Side-chain replacements in a nanobody against DrrA

The target is DrrA, a response regulator from Bacteroidota, possibly just one domain of it. The site combines a partly hydrophobic helical surface with an adjoining loop.

Target sequence: MKKKVLLCDNDPDIIEIVSLILSGKGFQVFISTNCEEVPQKIDKYDPDLIIMDLWIPEMGGEKATVLLKNTPKYQDIPVIILSANNEIENISKRSGADGFIAKPFEIKELVDKINSYINGGAK

Starting nanobody: QLQLVESGGGLVQAGGSMRLSCAASGFIGDYLMGWHRQAPGKQRELVAKIFITYTKYDDSVKGRFTISRDNTKNTVYLQMNSLKVEDTAVYYCAAALLVFSDDYDYWGQGTQVTVSS

Predicted complex (target, then binder):
């Protein structure tokens, strides 16, 4: 079965490029363009991992990650923050995200990070 | 150490067409590939870029220029139609390993395109 990734981002270029990378590596990709849809998309698609942009409307990816990690139903889904923000590591830690990927990145970096969480079990 | 060599430039009349090629010394499928140009006295500017099937164009060339690639030949193309005098420049092929980077890691030597009225 293909592993499922929920990509939370509203930039159409990022959505297209990241979807192309992940689909080419055998992942099934679903999109959320705002924070409000994320729980419904999780319930509908049952993703194995979430990629979260920091600037996704309305509340932003940091607060969205905090809410997911504080919600028992969702807290075990790995969340990787994807951003060009130079404070990405600090934001990742304080939000409870499982990891982060700074833009710009190599294809291998993105894929290896995702696989490390999906193949390393539920945490 | 990817090496890039452009070809296909030359003199063309306004309204004409020209196809540039960029031959790479290795596999380009994982690179963000781009064409840039530099007119005399101007800063170098992005013309078009391609990553897998994703393409993006400068507004000044949309509808006239098409970027494409053939990974089996390690070659990137720029088809330029409806050429204008303003398109006169040295055209450079470039490759970036990092996705979403504004900085390209490898550059060709450039090929001159001259559009006469």
């Amino acid at each position: 079965m293909k592993k499922k990734v929920l990509l939370c981002d509203n930039d159409p270029d990022i959505i297209e490029i990241v979807s192309l990378i992940l689909s080419g590596k055998g992942f099934q990709v679903f999109i959320s363009t705002n924070c409000e849809e994320v729980p419904q998309k999780i319930d509908k698609y049952d993703p194995d991992l979430i990629i979260m942009d920091l600037w996704i409307p309305e509340m932003g990816g940091e607060k969205a990650t905090v809410l997911l990690k504080n919600t028992p139903k969702y807290q075990d889904i790995p969340v990787i923050i994807l951003s060009a923000n130079n404070e990405i590591e600090n934001i990742s830690k304080r939000s409870g995200a499982d990891g982060f990927i700074a833009k710009p990145f190599e294809i291998k970096e993105l894929v290896d990070k995702i696989n490390s969480y999906i193949n390393g079990g539920a945490k | 150490q990817l090496q890039l060599v452009e070809s296909g430039g030359g003199l063309v009349q306004a309204g004409g067409s020209m196809r540039l090629s960029c031959a790479a010394s290795g596999f380009i499928g994982d690179y963000l590939m781009g064409w840039h140009r530099q007119a005399p006295g101007k800063q170098r500017e992005l013309v078009a870029k391609i990553f897998i099937t994703y393409t993006k164009y400068d507004d000044s060339v949309k509808g006239r220029f098409t970027i494409s690639r053939d990974n089996t030949k390690n070659t990137v193309y720029l088809q330029m139609n409806s050429l204008k005098v303003e398109d006169t420049a040295v055209y450079y092929c470039a490759a970036a390993l990092l996705v979403f980077s504004d900085d390209y890691d490898y550059w060709g030597q450039g090929t001159q395109v001259t559009v006469s009225s």

At the start, the nanobody's CDR2 lies against target helix residues D13, E16, I17, L20 and I21. CDR3 follows the target loop from K103 to E106, and CDR1 touches target I107. All structures and outcomes here are computed, not measured. Replacements are always in the binder and are made on the running best, initially the starting nanobody.

Round 1. Problem: Would ordering Y to N at position 54 give me a better binder?

Solution: No, a worse one is predicted. In CDR2, Y54 hydrogen-bonds to target D13 and rests against D13, E16 and I17. Asparagine bonds to target E16 instead and leaves D13, probably covering too little of the helix.

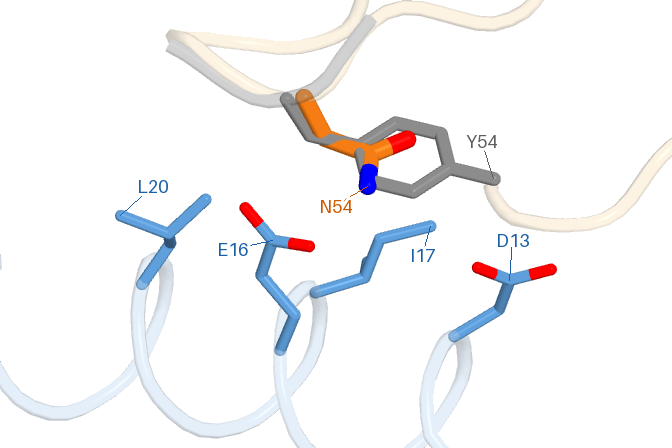
Y to N at position 54, with the old side chain gray, the new one orange, and target D13, E16, I17 and L20 blue. Each close-up shows one of several predicted models, with close polar atoms joined by dashes; the text counts only contacts that most of the models share.

Round 2. Problem: If the running best acquires S to V at position 101, which way does binding move?

Solution: Sharply downward, most likely. S101 in CDR3 sits against target P104. With valine, no reliable bound arrangement emerges, so contacts cannot explain the drop.

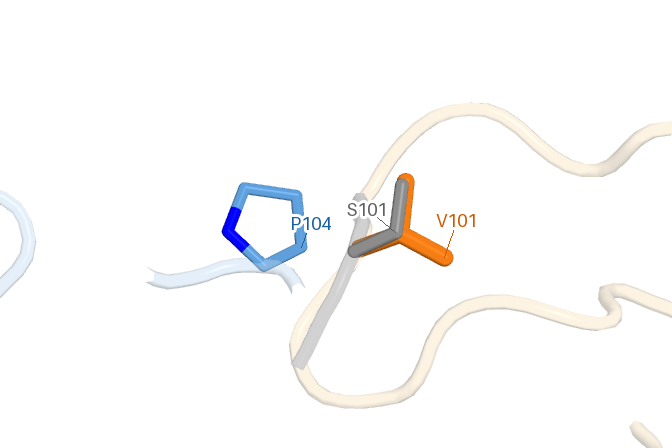
S to V at position 101, beside target P104.

Round 3. Problem: How would Y to H at position 54 change the interaction?

Solution: It is predicted to weaken it. Histidine still touches target D13, E16 and I17, but its hydrogen bond goes to E16, while binder K56 settles against D13. A smaller, more polar ring may cover this surface less well.

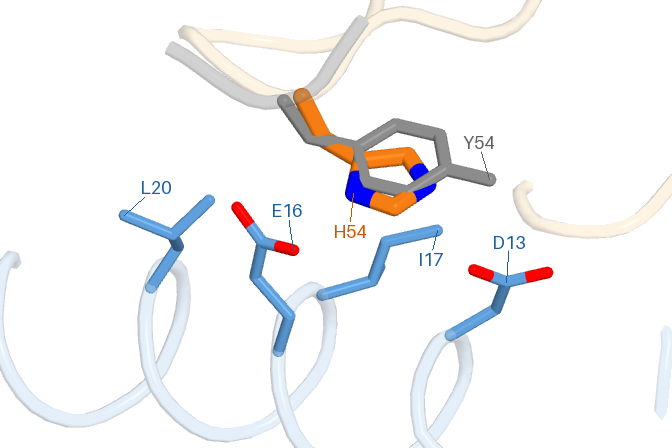
Y to H at position 54, with target D13, E16, I17 and L20.

Round 4. Problem: If we change Y to F at position 54, do we lose affinity?

Solution: No, predicted affinity is kept. Phenylalanine meets the same three target residues without the hydrogen bond, and binder K56 again leans on target D13. The ring seems to matter more than the hydroxyl. The starting design remains the running best.

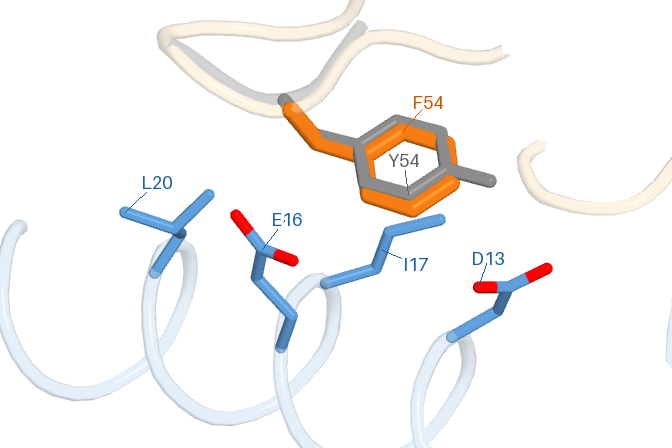
Y to F at position 54, with target D13, E16, I17 and L20.

Round 5. Problem: True or false: D to E at position 30 changes binding very little.

Solution: False; predicted binding improves. This CDR1 residue keeps its contact with target I107, and glutamate, one carbon longer, reaches target K25 to form a salt bridge. E30 is carried forward.

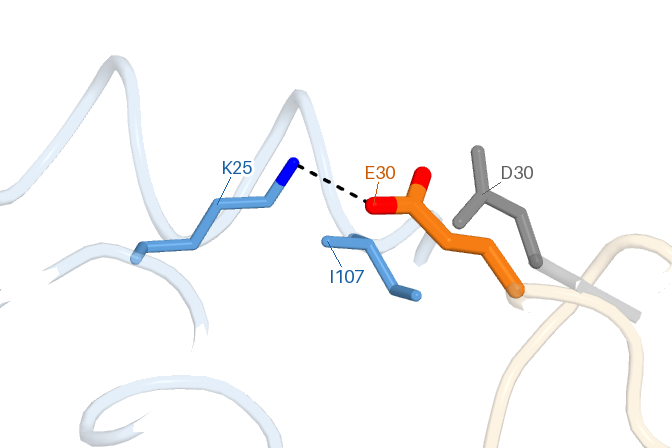
D to E at position 30, near target K25 and I107.

Round 6. Problem: Would ordering L to R at position 98 give me a better binder than I have now?

Solution: Yes, a better one is predicted, and R98 is kept. Leucine here in CDR3 touches target P104, F105 and E106; arginine retains the first two. Binder V99 also shifts from target I21 to I17. These contacts do not explain the gain, though positive charge may suit the nearby acidic E106.

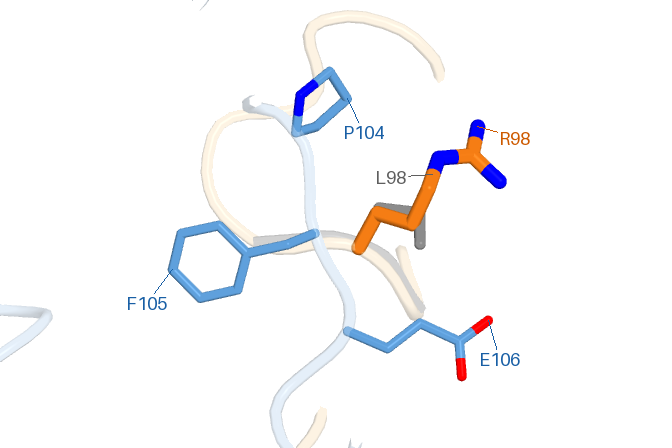
L to R at position 98, along target P104, F105 and E106.

Round 7. Problem: Suppose the running best acquires L to R at position 97 and V to L at position 99. Which way does binding move?

Solution: Upward, most likely, and both are carried forward. Position 97 still touches target E106, while position 99 keeps target I17 and F105 and its backbone hydrogen bond with F105. Binder R98 gains a hydrogen bond to the target P104 backbone. Better charge matching or fuller hydrophobic packing could contribute, but neither replacement can be credited alone.

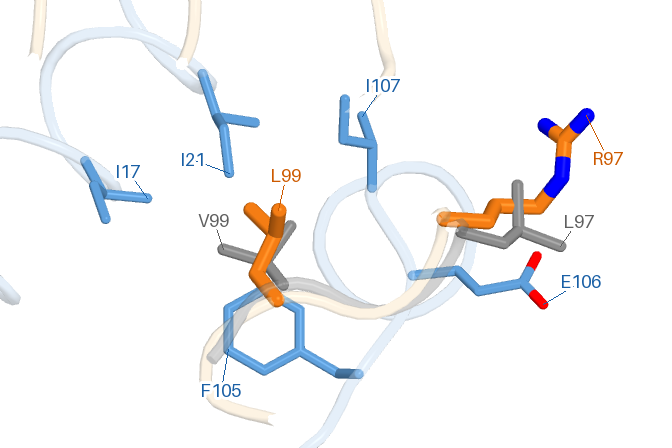
L to R at position 97 and V to L at position 99, with target I17, I21, F105, E106 and I107.

Round 8. Problem: How would L to N at position 99 change the interaction?

Solution: It is expected to weaken it greatly. The backbone hydrogen bond and the contact with target I17 survive, but packing against target F105 disappears. A polar amide probably fits poorly between these hydrophobic residues.

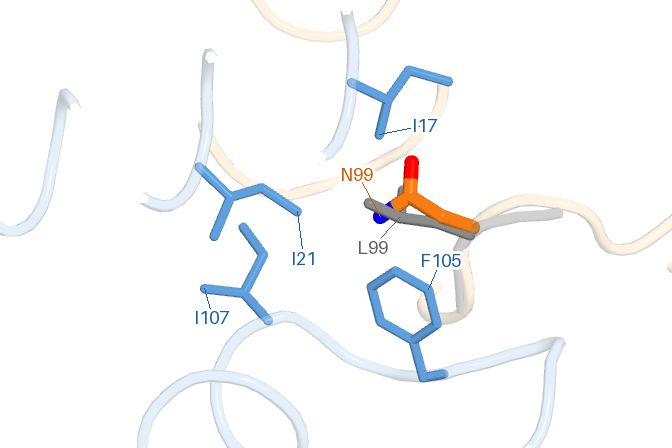
L to N at position 99, among target I17, I21, F105 and I107.

Round 9. Problem: If we change F to S at position 100, do we lose affinity?

Solution: Yes, predicted affinity falls. F100 in CDR3 spans target I14 and I17 on the helix and K103 and F105 on the loop. Serine reaches only the loop, probably leaving hydrophobic surface uncovered. Binder E30 also loses its salt bridge to target K25.

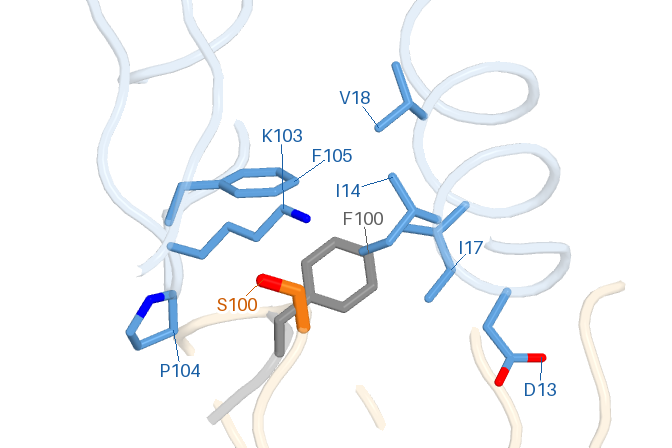
F to S at position 100, with target I14, I17, K103 and F105.

Round 10. Problem: True or false: F to Q at position 100 changes binding very little.

Solution: False; modelled binding deteriorates. Of the ring's partners, glutamine keeps only target I14, and the bridge to target K25 is again lost. A longer polar chain apparently cannot stand in for the ring either.

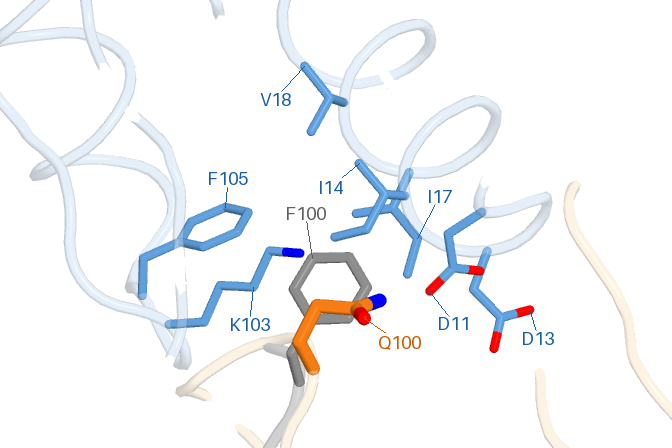
F to Q at position 100, with target I14, I17, K103 and F105.

Round 11. Problem: Would ordering S to L at position 101 give me a better binder?

Solution: No, a worse one is expected. Leucine touches target P104 as serine does, but binder R98 loses its hydrogen bond to that residue's backbone. The added bulk may disturb how CDR3 sits.

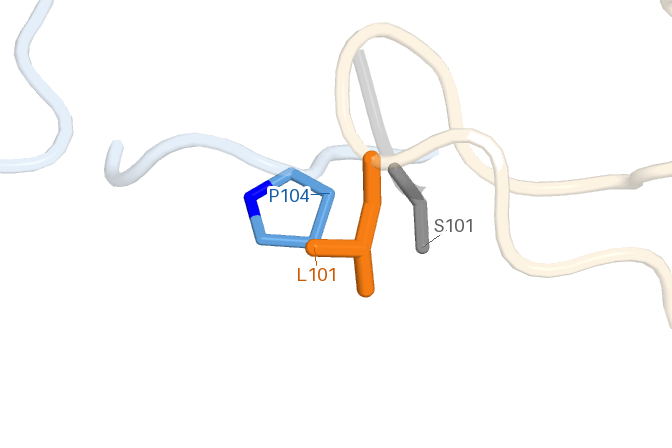
S to L at position 101, beside target P104.

Round 12. Problem: If the running best acquires E to H at position 30, where does binding go?

Solution: Probably nowhere; it stays about flat in the prediction. Histidine loses the salt bridge to target K25 and only grazes target I107. The contacts do not explain the tie, which cautions against crediting the bridge alone for round 5. E30 stays.

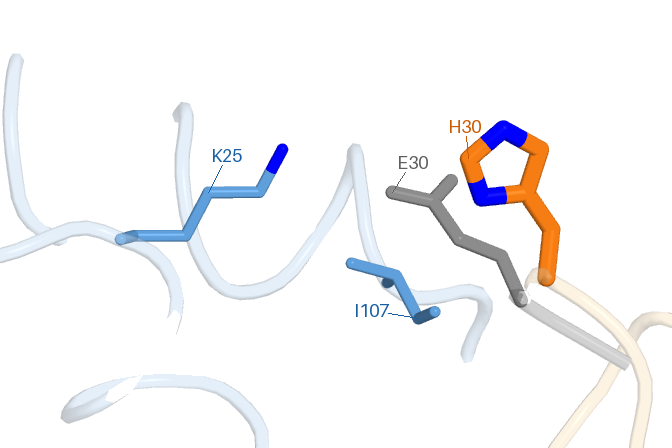
E to H at position 30, near target K25 and I107.

Round 13. Problem: How would T to H at position 53, together with Y to R at position 54, change the interaction?

Solution: It is predicted to weaken it greatly. T53 only brushes target E16 and L20, whereas histidine rests on L20. R54 keeps tyrosine's neighbours and forms salt bridges with target D13 and E16, and binder R97 gains one with target E106. These additions do not explain the loss. Removing the ring may be costly, but the two replacements are not separated.

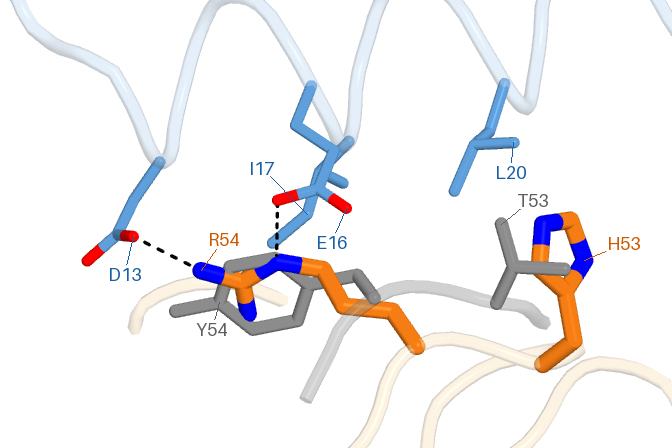
T to H at position 53 and Y to R at position 54, with target D13, E16, I17 and L20.

Round 14. Problem: If we change I to M at position 52, do we lose affinity?

Solution: No, computed affinity holds. Either side chain reaches from CDR2 to target L20, which seems to accept both hydrophobic shapes. I52 stays.

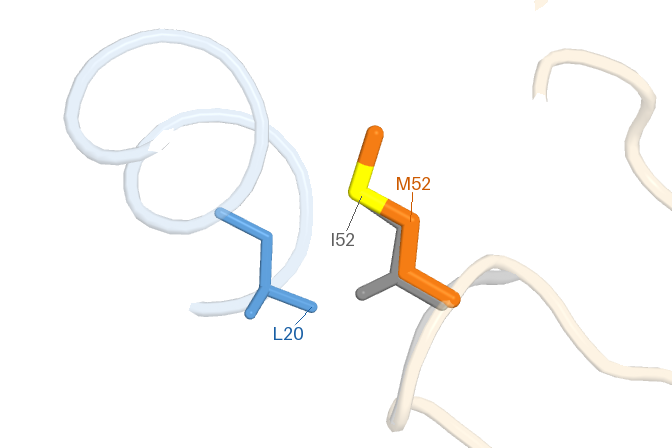
I to M at position 52, beside target L20.

Round 15. Problem: True or false: Y to W at position 54 changes binding very little.

Solution: True, by prediction. Tryptophan, another broad ring with a hydrogen-bond donor, reproduces tyrosine's bond to target D13 and its contacts with D13, E16 and I17. Binder R97 adds a salt bridge to target E106, with no net gain. Y54 stays.

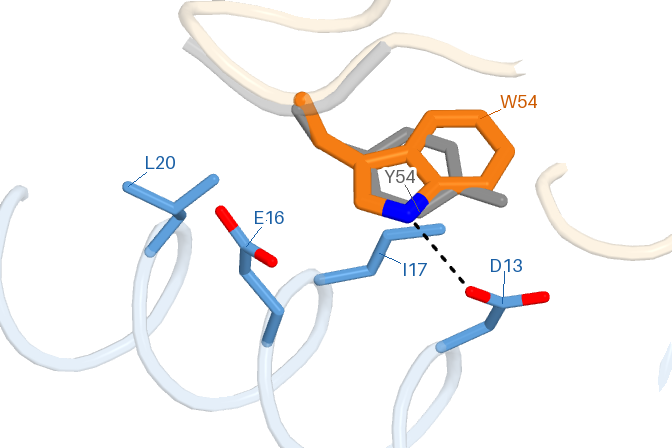
Y to W at position 54, with target D13, E16, I17 and L20.

Round 16. Problem: Would ordering E to D at position 30 with Y to L at position 54 give me a better binder?

Solution: No, a far worse one is predicted. D30 loses the bridge to target K25 and scarcely meets I107, while L54 keeps only target E16. Binder K56 now bridges to target E16 and binder F100 touches target D13, without making up the loss. Round 5 suggests aspartate bears some of the cost; leucine's share is not isolated.

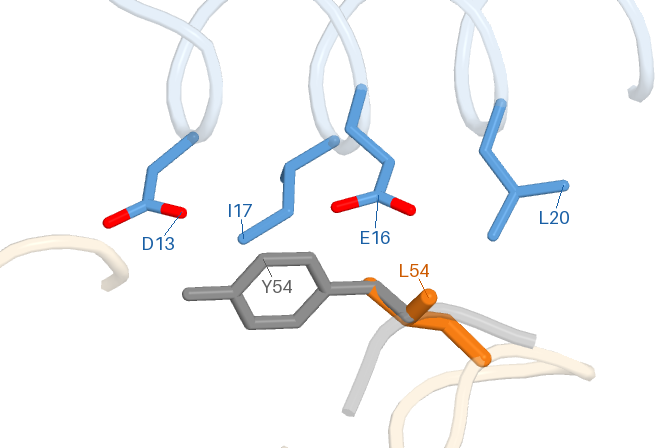
Y to L at position 54, with target D13, E16, I17 and L20.

Round 17. Problem: If the present running best acquires Y to F at position 54, which way does binding move?

Solution: It is expected to stay flat, as in round 4. The ring still covers target D13, E16 and I17, although its hydrogen bond to D13 goes, as does the one from binder R98 to target P104. Y54 stays.

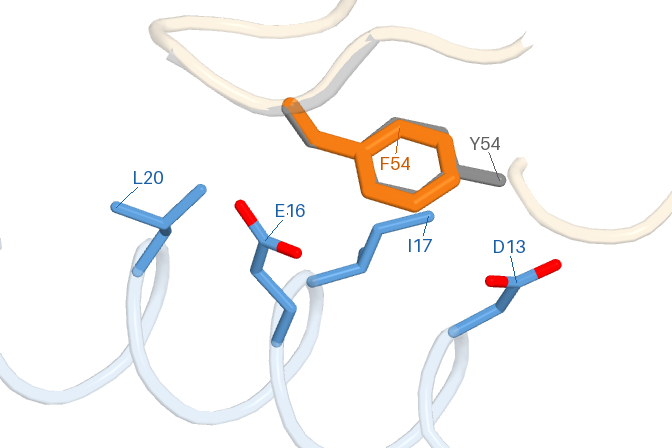
Y to F at position 54, with target D13, E16, I17 and L20.

The overall best is the round 7 design, which carries E30, R97, R98 and L99 and is predicted to bind far better than the start. In its confidently modelled interface, R98 also forms salt bridges with target E106 and E109.

Final nanobody: QLQLVESGGGLVQAGGSMRLSCAASGFIGEYLMGWHRQAPGKQRELVAKIFITYTKYDDSVKGRFTISRDNTKNTVYLQMNSLKVEDTAVYYCAAARRLFSDDYDYWGQGTQVTVSS

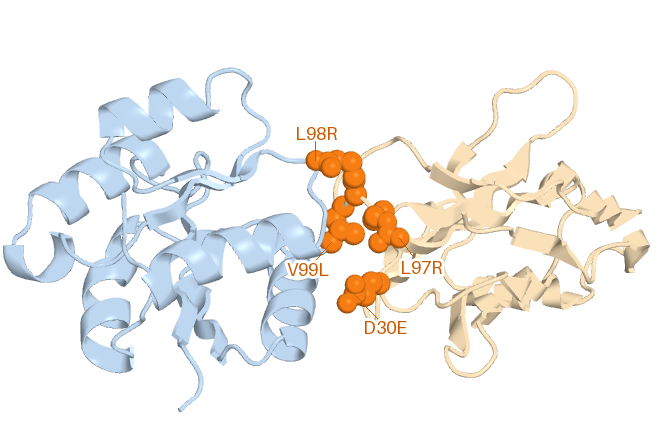
The final complex, with the target pale blue, the binder pale orange and side chains that differ from the start as orange spheres.

The predictions favor a hydrophobic centre, with binder L99 and F100 covering target I17 and F105, and position 99 pairing with the loop backbone. Binder F51, on target I17, I21 and I107, and binder K56, bridging to target D13, also form part of the interface but are untested. Position 54 does best with a large aromatic ring (Y, F or W), and position 52 accepts I or M. Around this centre, the predictions favor arginine at 98, and possibly 97, near the target's acidic E106 and E109, and glutamate over aspartate at 30, where histidine also serves. They disfavor polar side chains at 99 and 100, valine or leucine in place of the small S101, and smaller polar residues at 54.